# Substitutions in a minibinder against LppU

The target is the Mycobacteroides lipoprotein LppU, or possibly one domain of it: MAALTLCAVASFGYRVYAKVRYEFRSELAAKTVNTNFSQINGRFPAETLTVNPDYPAGTCVHLHMTATHMQLSKAKCGAPDNNYFVIQQVRNHTDCVGDTEQRYWDTNTADGGEWTACLDYYWARGNCLSIGKYEATRVRCDDRSHLNREKPLNVILNTTTNAGCPTGGFPHAVRKFTICTETQK

The starting design is a 70-residue minibinder: DDEEAIEALRDLAERLREHIEQKKAQGKDTSTADRLLRYAERNIEEYEETGELDPFDYLQNRQNAEKLLQ

This is the structural model for those sequences.
Amino acid sequence: MAALTLCAVASFGYRVYAKVRYEFRSELAAKTVNTNFSQINGRFPAETLTVNPDYPAGTCVHLHMTATHMQLSKAKCGAPDNNYFVIQQVRNHTDCVGDTEQRYWDTNTADGGEWTACLDYYWARGNCLSIGKYEATRVRCDDRSHLNREKPLNVILNTTTNAGCPTGGFPHAVRKFTICTETQK
Amino acid sequence: DDEEAIEALRDLAERLREHIEQKKAQGKDTSTADRLLRYAERNIEEYEETGELDPFDYLQNRQNAEKLLQ
């Protein structure tokens, strides 16, 4: 038992080592960039629709949760009421790219179908997003009346984790980029 | 609280099943109601399996179903 266990652990250890080495080589290809957070190559899935012509990919929005319903409206990118932007439009809300950060859908369209806005946070330099469990608010980074204020720092391309971020961030494992952020005190 | 939301979803699912039966009896399309029923059932299943209810999914499923049933 002990000898077989040691052989299995050694074999498993080599497999873990080989996998970590491969992933480490992949992460060495990761590129830290200090660019426009909304124009990252690969941010927008190629497969997108325009079922609702008011919300094509790239549209900045205000997603608001009331006690009884969700509301979506257009917003100027980076404005105080702008929290998300559309990265993809699909029919079924289960068809959004798997690392989509939020969704808004309406099942009662005129054609009897569903349309869905697939959403990511809209990050902009010079302010923060106060991120609760499911709601985000654009605030000054020093506005202590809001909790969980995240300041965007940079982007890491070609990565599926936030391991390269100094203080954490928001990975996108399918689209392979991470927004590094710093939680404000 | 989540328990009240889940009971509301269970009631909504039953109303959707009744609506579907009525539409079938009239020979009418049920595809929208069928989708809304599946969404409600998925919310309930996720809560029963994990103890988590996504409030965005819940609110949107409820508001779409209530619009249909009005």
């Amino acid at each position: 038992m002990a000898a077989l266990t040691l052989c299995a652990v050694a074999s498993f250890g080599y497999r873990v080592y080989a996998k970590v080495r491969y992933e480490f080589r992949s992460e060495l290809a990761a590129k830290t960039v200090n660019t426009n957070f909304s124009q990252i190559n690969g941010r927008f899935p190629a497969e997108t629709l325009t079922v609702n012509p008011d919300y094509p990919a790239g549209t900045c929005v205000h997603l608001h949760m009331t006690a009884t319903h969700m509301q979506l409206s257009k917003a100027k990118c980076g404005a105080p009421d702008n929290n998300y932007f559309v990265i993809q439009q699909v029919r079924n809300h289960t068809d959004c790219v798997g690392d989509t950060e939020q969704r808004y859908w309406d099942t009662n369209t005129a054609d009897g179908g569903e349309w869905t806005a697939c959403l990511d946070y809209y990050w902009a330099r010079g302010n923060c997003l106060s991120i609760g469990k499911y709601e985000a608010t654009r605030v000054r980074c020093d506005d202590r009346s809001h909790l969980n204020r995240e300041k965007p720092l940079n982007v890491i391309l070609n990565t599926t984790t936030n391991a390269g971020c100094p203080t954490g961030g928001f990975p996108h494992a399918v689209r392979k980029f991470t927004i590094c952020t710093e939680t404000q005190k | 609280d989540d328990e009240e939301a889940i009971e509301a979803l269970r009631d909504l699912a039953e109303r959707l099943r009744e609506h579907i039966e009525q539409k079938k009896a009239q020979g009418k399309d049920t595809s929208t109601a069928d989708r809304l029923l599946r969404y409600a059932e998925r919310n309930i299943e996720e809560y029963e399996e994990t103890g988590e209810l996504d409030p965005f999914d819940y609110l949107q499923n409820r508001q779409n179903a209530e619009k249909l049933l009005q």

The site includes target strand residues M65, M70 and Q102 to D106, the loop from T66 to H69, helical H93, and further loop residues such as T107, N108, G112, E114 and Y134. The binder meets it with helices 2 and 3.

All structures here are computer models, and the effects on binding are predicted from them rather than measured. Each mutant is compared with the parent sequence, meaning the best design up to that point. Substitutions are always in the binder.

## Along helices 2 and 3

Q: Does R42N compromise recognition of the target?

A: Yes, recognition is predicted to be severely compromised. Binder R42, in helix 2, only grazes target T94, yet with asparagine there the complex cannot be modelled reliably. So faint a contact does not explain the loss. Arginine's charge or its stronger preference for helices may contribute. The substitution is dropped.

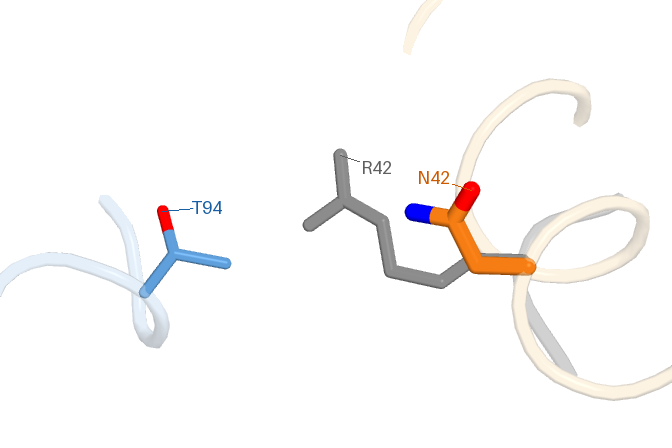
R42N beside target T94, with the old side chain gray, the new one orange and target residues blue, as in all the close-ups. Dashes in these pictures mark polar contacts in a single prediction; the text counts only contacts that most of the models share.

Q: Briefly: Q63S+K67F and binding?

A: The pair is predicted to impair it greatly, and is discarded. In helix 3, Q63 rests against target H69 and hydrogen-bonds to the backbone of target M70, while K67 forms a salt bridge with target D106. The mutant has no dependable bound structure. Serine is probably too short for that hydrogen bond and phenylalanine cannot pair with an acid, but their effects cannot be separated.

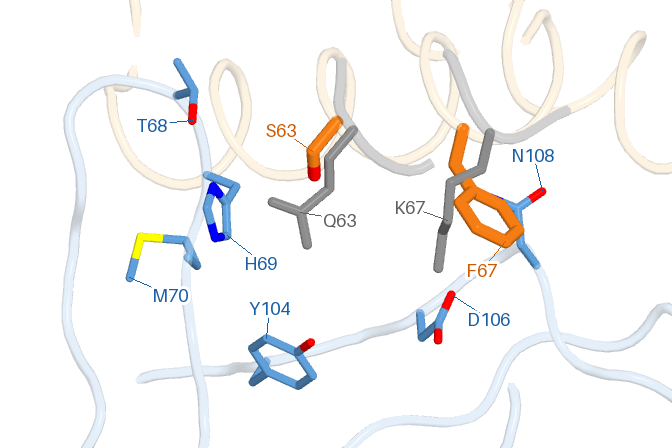
Q63S+K67F among target H69, M70, D106 and N108.

Q: I'm worried R35N+Q60I might wreck binding. Should I be?

A: Yes, binding is predicted to worsen sharply, so the parent sequence stays. R35, in helix 2, hydrogen-bonds to the backbone of target G112. Q60, in helix 3, lies against target M70, Y104 and W105 and hydrogen-bonds to the backbone of target R103 and W105. Asparagine has less reach than arginine, and an isoleucine side chain makes no hydrogen bonds. Either could be why the mutant finds no clear placement.

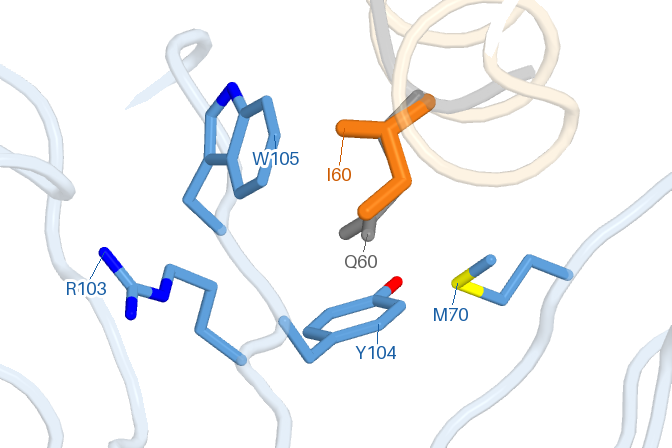
Q60I with target M70, R103, Y104 and W105.

## Helix 3 against the target's strands

Q: Before I put R42G+F56E on the order sheet, tell me: does it hurt binding to the target?

A: Yes, predicted binding suffers badly, and the pair is set aside. F56 sits in a largely nonpolar patch formed by target L63, M65, M70, Q102 and Y134, where burying a glutamate would probably be costly. Glycine also tends to destabilize helices, and position 42 has already proved sensitive. Without a trustworthy model of the complex, neither substitution can be singled out.

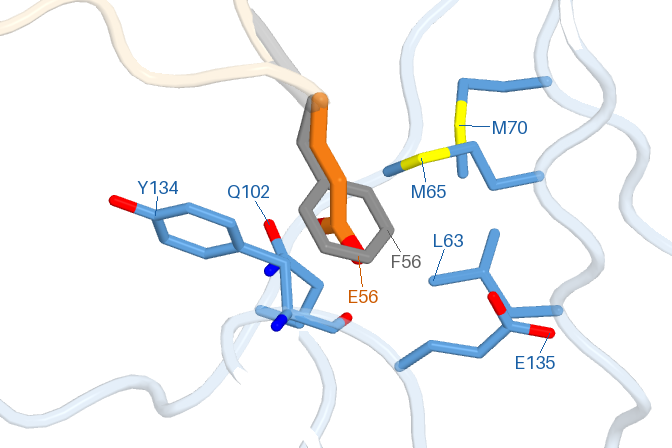
F56E, laid onto the parent sequence's pose, near target L63, M65, M70, Q102 and Y134.

Q: Can you tell me, please, whether binding gets worse or better with F56W+D57S+N64T?

A: Much worse, by prediction, and none of the three is kept. Tryptophan may be too bulky for the patch that holds F56. Serine gives up the charge that pairs binder D57 with target R103, and threonine may not reproduce the hydrogen bond from binder N64 to the backbone of target T107. These remain possibilities, since the mutant's position on the target is uncertain.

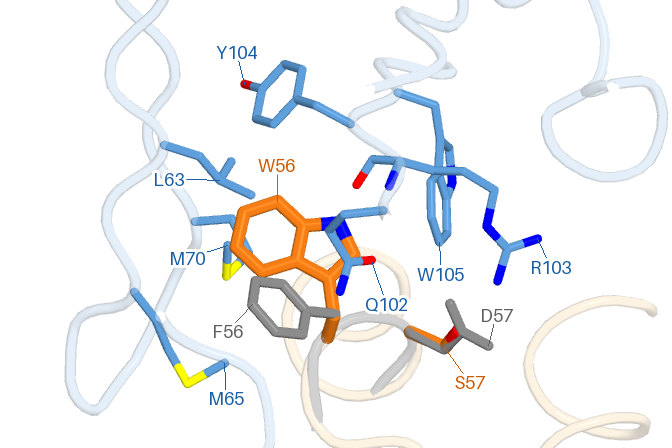
F56W+D57S, laid onto the parent sequence's pose, near target M65, M70, Q102, R103 and W105.

Q: Is the P55R+Q60N mutant worse at binding than the parent sequence?

A: Yes, it is predicted to be far worse, with no convincing bound arrangement, and is dropped. Binder P55 lies against target M65 and Y134, a surface that seems ill suited to a long, charged arginine. Asparagine keeps the amide of Q60 but is one carbon shorter, perhaps too short to reach the target backbone. Either or both may be responsible.

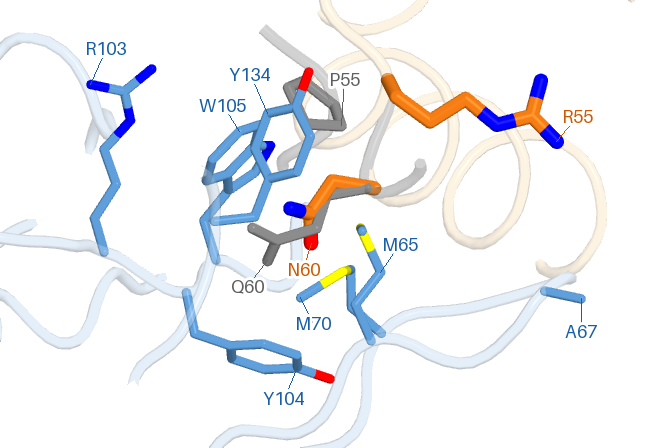
P55R+Q60N with target M65, Y134, M70 and R103 to W105.

Q: Does Q60K compromise recognition of the target?

A: Yes, the predicted loss is large, and Q60 stays. This mutant isolates position 60, and it too cannot be placed reliably. A glutamine amide both donates and accepts hydrogen bonds, which suits the backbone of target R103 and W105. Lysine only donates, and it adds a charge. The likely lesson, consistent with the isoleucine and asparagine mutants, is that this spot needs an amide at the right reach.

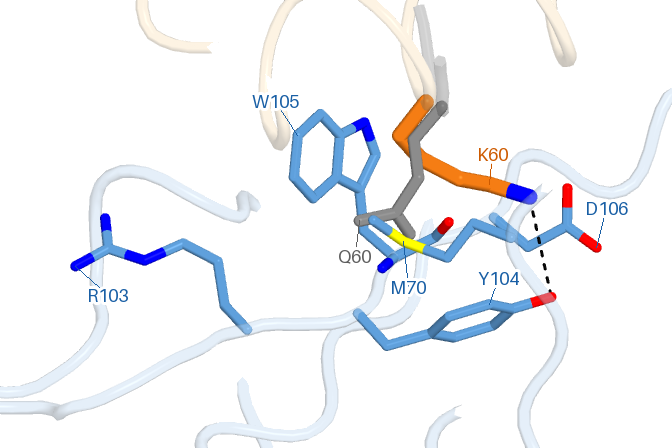
Q60K beside target M70 and R103 to D106.

## Around target W105 to N108

Q: Briefly: N61I and binding?

A: It is predicted to improve it, and the mutant becomes the parent sequence. N61, in helix 3, only brushes target W105, whereas isoleucine settles against it. Binder L36 and Y39 now meet W105 too, while binder D57 loses touch with it, and binder N64 gains a further hydrogen bond to target T107. The broad tryptophan ring appears to reward nonpolar cover from both helices.

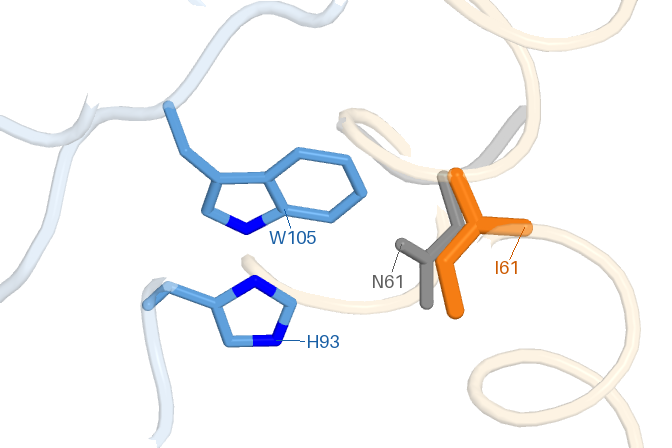
N61I next to target H93 and W105.

Q: I'm worried K67R+L69M might wreck binding. Should I be?

A: No, the pair is predicted to enhance it, and both substitutions are carried forward. In the current parent sequence, K67 touches target N108 but no longer pairs with target D106. Arginine keeps the N108 contact and makes that salt bridge, plausibly helped by its longer reach and broad charged tip. Binder position 69 has no lasting target contact as leucine or methionine. The contacts point to K67R, although it is not tested alone.

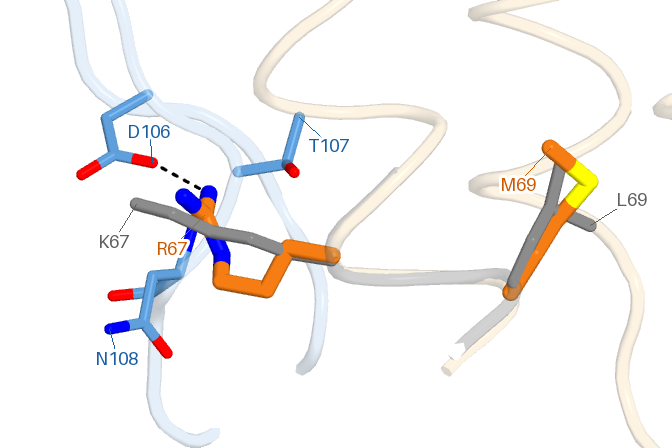
K67R+L69M, with target D106, T107 and N108.

Q: Before I put R35H+L36R+Q63F on the order sheet, does it hurt binding?

A: Yes, binding is expected to suffer heavily, so the parent sequence stands. By now binder R35 forms a salt bridge with target E114, which a shorter, mostly neutral histidine would struggle to keep. L36R puts a charge where leucine covers target W105, and phenylalanine cannot make the hydrogen bond from binder Q63 to the backbone of target M70. No reliable complex emerges to show which matters most.

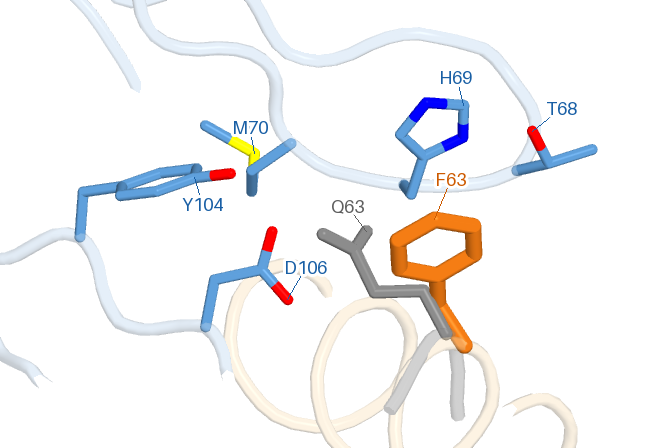
Q63F near target T68, H69, M70, Y104 and D106.

Q: Can you tell me, please, whether binding gets worse or better with E48D+R67D?

A: Worse, according to the prediction, and the pair is not kept. Position 48, in helix 2, has no persistent target contact before or after. Aspartate at 67 loses both the salt bridge to target D106 and the contact with target N108. Binder T32, P55 and L59 also lose contact with target T107, M65 and H69, respectively. Placing an acid near an acid is the likelier cause, though E48D could affect the binder's own helix.

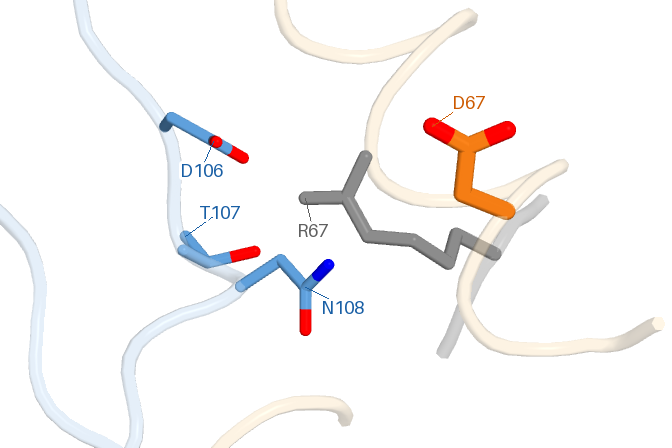
R67D beside target D106, T107 and N108.

## From target Y134 across to H93 and E114

Q: Is the P55I+F56P+D57N mutant worse at binding than the parent sequence?

A: No, it is predicted to be better, and it becomes the new parent sequence. I55 keeps the contacts of P55 with target M65 and Y134. P56 touches target M70 and Y134, giving up the reach of phenylalanine to target L63, M65 and Q102. D57 no longer has a stable contact in the parent sequence, whereas N57 hydrogen-bonds to target W105. Binder L59 loses contact with target H69.

Binding is thus predicted to improve even though position 56 covers less of the target. The new hydrogen bond may help, and proline is often comfortable in a helix's first turn, but the credit belongs to the three substitutions together.

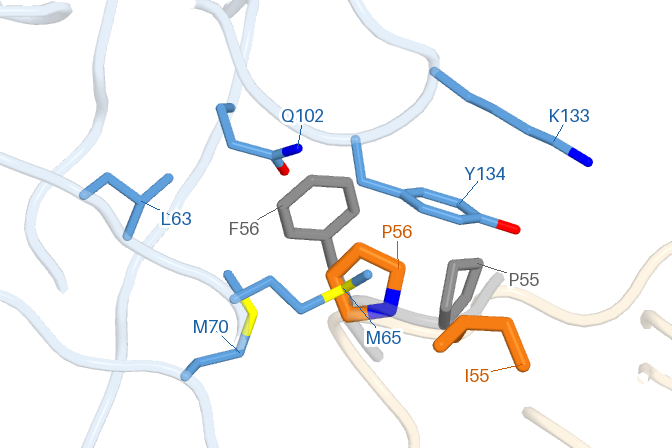
P55I+F56P against target L63, M65, M70, Q102 and Y134.

Q: Does Y39Q compromise recognition of the target?

A: Yes, predicted recognition falls steeply, and Y39 is retained. In helix 2, the tyrosine lies against target H93, W105 and E114 and hydrogen-bonds to E114. Glutamine keeps that bond and still touches H93 and W105, but no longer packs against E114. Binder Q60 also loses its hydrogen bond to the backbone of target R103, and a new salt bridge between binder E52 and target K133 does not compensate. The aromatic ring probably fills this space in a way that helps seat both helices.

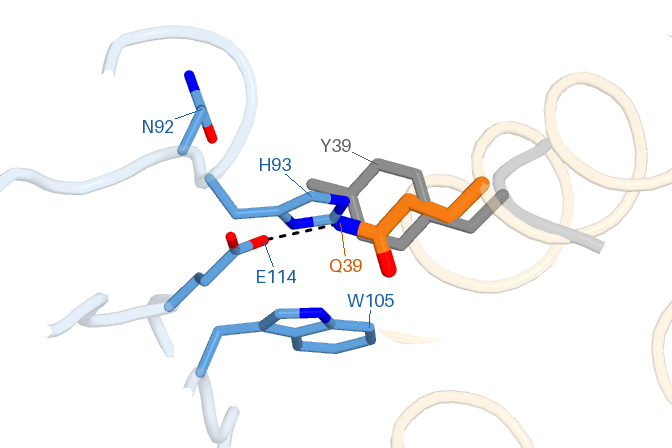
Y39Q among target N92, H93, W105 and E114.

Q: Briefly: R35K+Q60E+R62G and binding?

A: A large impairment is predicted, with no credible bound structure, and the mutant is discarded. Glutamate matches the shape of Q60 but cannot donate a hydrogen bond to the target backbone. Glycine removes the side chain of binder R62, which hydrogen-bonds to the backbone of target T68, and may loosen helix 3. Lysine keeps the charge that binder R35 offers target E114. The result fits a need for glutamine at 60 without isolating it.

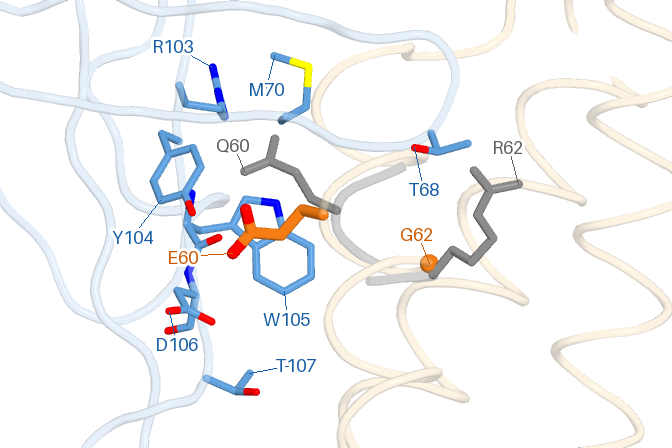
Q60E+R62G, laid onto the parent sequence's pose, near target T68, M70 and R103 to W105.

Q: I'm worried T32D+P56N+N57L might wreck binding. Should I be?

A: Yes, binding is predicted to worsen greatly, and the parent sequence is kept. In helix 2, T32 touches target T107 and hydrogen-bonds to the backbone of target G112, whereas aspartate only skims G112. N56 loses target Y134 but hydrogen-bonds to target Q102 and the backbone of target R103. L57 trades the hydrogen bond to target W105 for nonpolar contact with it and target H93. Binder R62 gains packing against target T68, and binder Q63 loses target H69. The gains evidently fall short, perhaps because new polar contacts must repay the cost of shedding water, but no single substitution can be blamed.

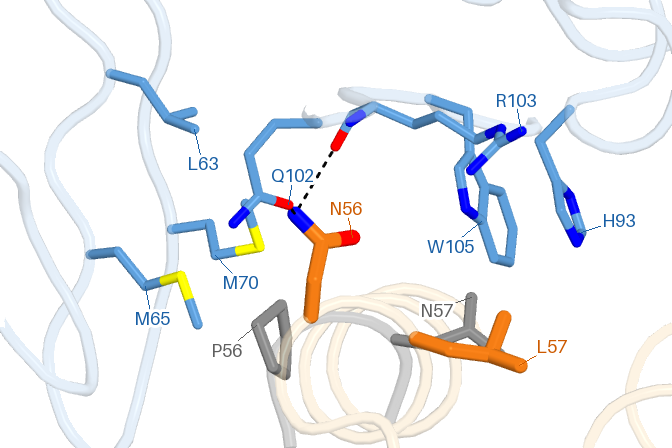
P56N+N57L near target M70, H93, Q102, R103 and W105.

## The target's M65 to M70 loop

Q: Before I put L59N on the order sheet, does it hurt binding?

A: Yes, the predicted damage is large, and L59 stays. This helix 3 leucine nestles against target M65 and T68. Asparagine hydrogen-bonds to the backbone of target T66 and A67 and touches target T68 and M70, but leaves M65. Binder I55 shifts from target M65 to A67, P56 loses target Y134, and N57 loses its bond to target W105. The polar side chain seems to engage the loop at the expense of its neighbours' fit.

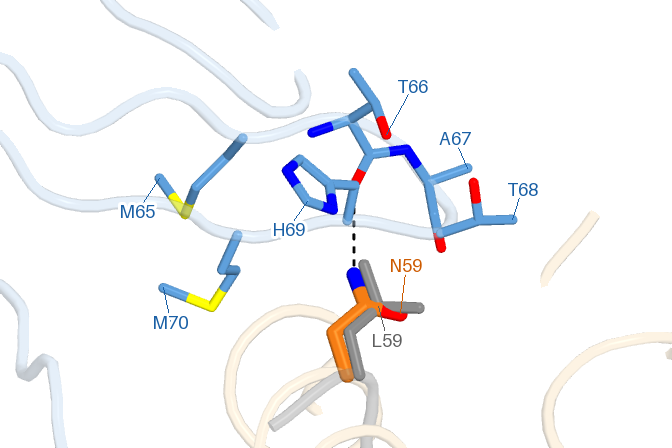
L59N against the target segment from M65 to M70.

Q: Can you tell me, please, whether binding gets worse or better with L59T?

A: Worse, the prediction says, so leucine is again retained. Threonine hydrogen-bonds to the backbone of target A67 and touches target T68 and H69, and binder R62 gains packing against T68. However, position 59 and binder I55 both lose target M65, and binder P56 loses target M70 and Y134. As with asparagine, a loop hydrogen bond appears to be a poor exchange for nonpolar packing.

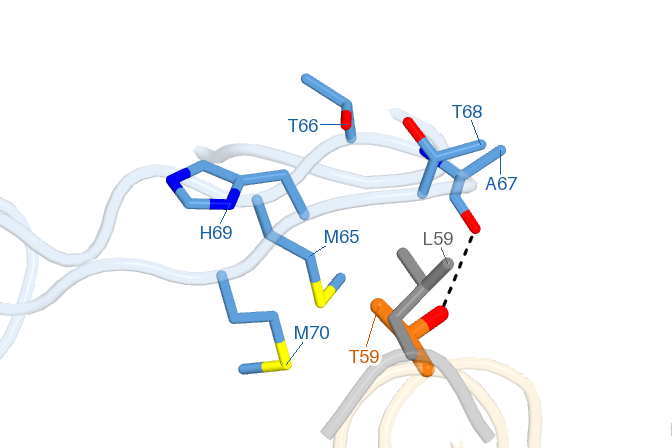
L59T against the target segment from M65 to M70.

## What the target wants

The best design combines N61I, K67R+L69M and P55I+F56P+D57N. Its modelled interface is well defined, and it is predicted to bind far better than the starting design.

Its sequence is: DDEEAIEALRDLAERLREHIEQKKAQGKDTSTADRLLRYAERNIEEYEETGELDIPNYLQIRQNAERLMQ

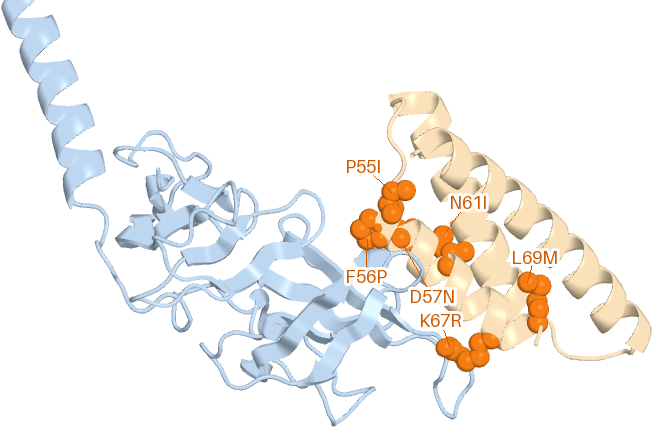
The final complex, with the target pale blue, the binder pale orange and side chains that differ from the start as orange spheres.

The predictions favor a binder that surrounds target W105 and hydrogen-bonds to the backbone beside it. Single substitutions give the clearest support: glutamine at binder position 60 for that backbone, isoleucine at 61 against the ring, tyrosine at 39 between target H93, W105 and E114, and leucine at 59 against target M65. Arginine at 42 is also favored, for reasons the contacts leave unexplained.

Combined substitutions suggest arginine at 67 for target D106, and I55, P56 and N57 as a set, with nonpolar side chains facing target M65, M70 and Y134 and an amide bonding to W105. Binder T32, R35, L36, R62, Q63 and N64 complete the modelled interface, though none is tested alone.

The predictions disfavor replacing Q60, even with a close relative, removing the ring at 39, putting a small polar residue at 59 and, less certainly, placing an acid opposite target D106. Extra hydrogen bonds are not favored when they cost the nonpolar fit around target M65 and Y134.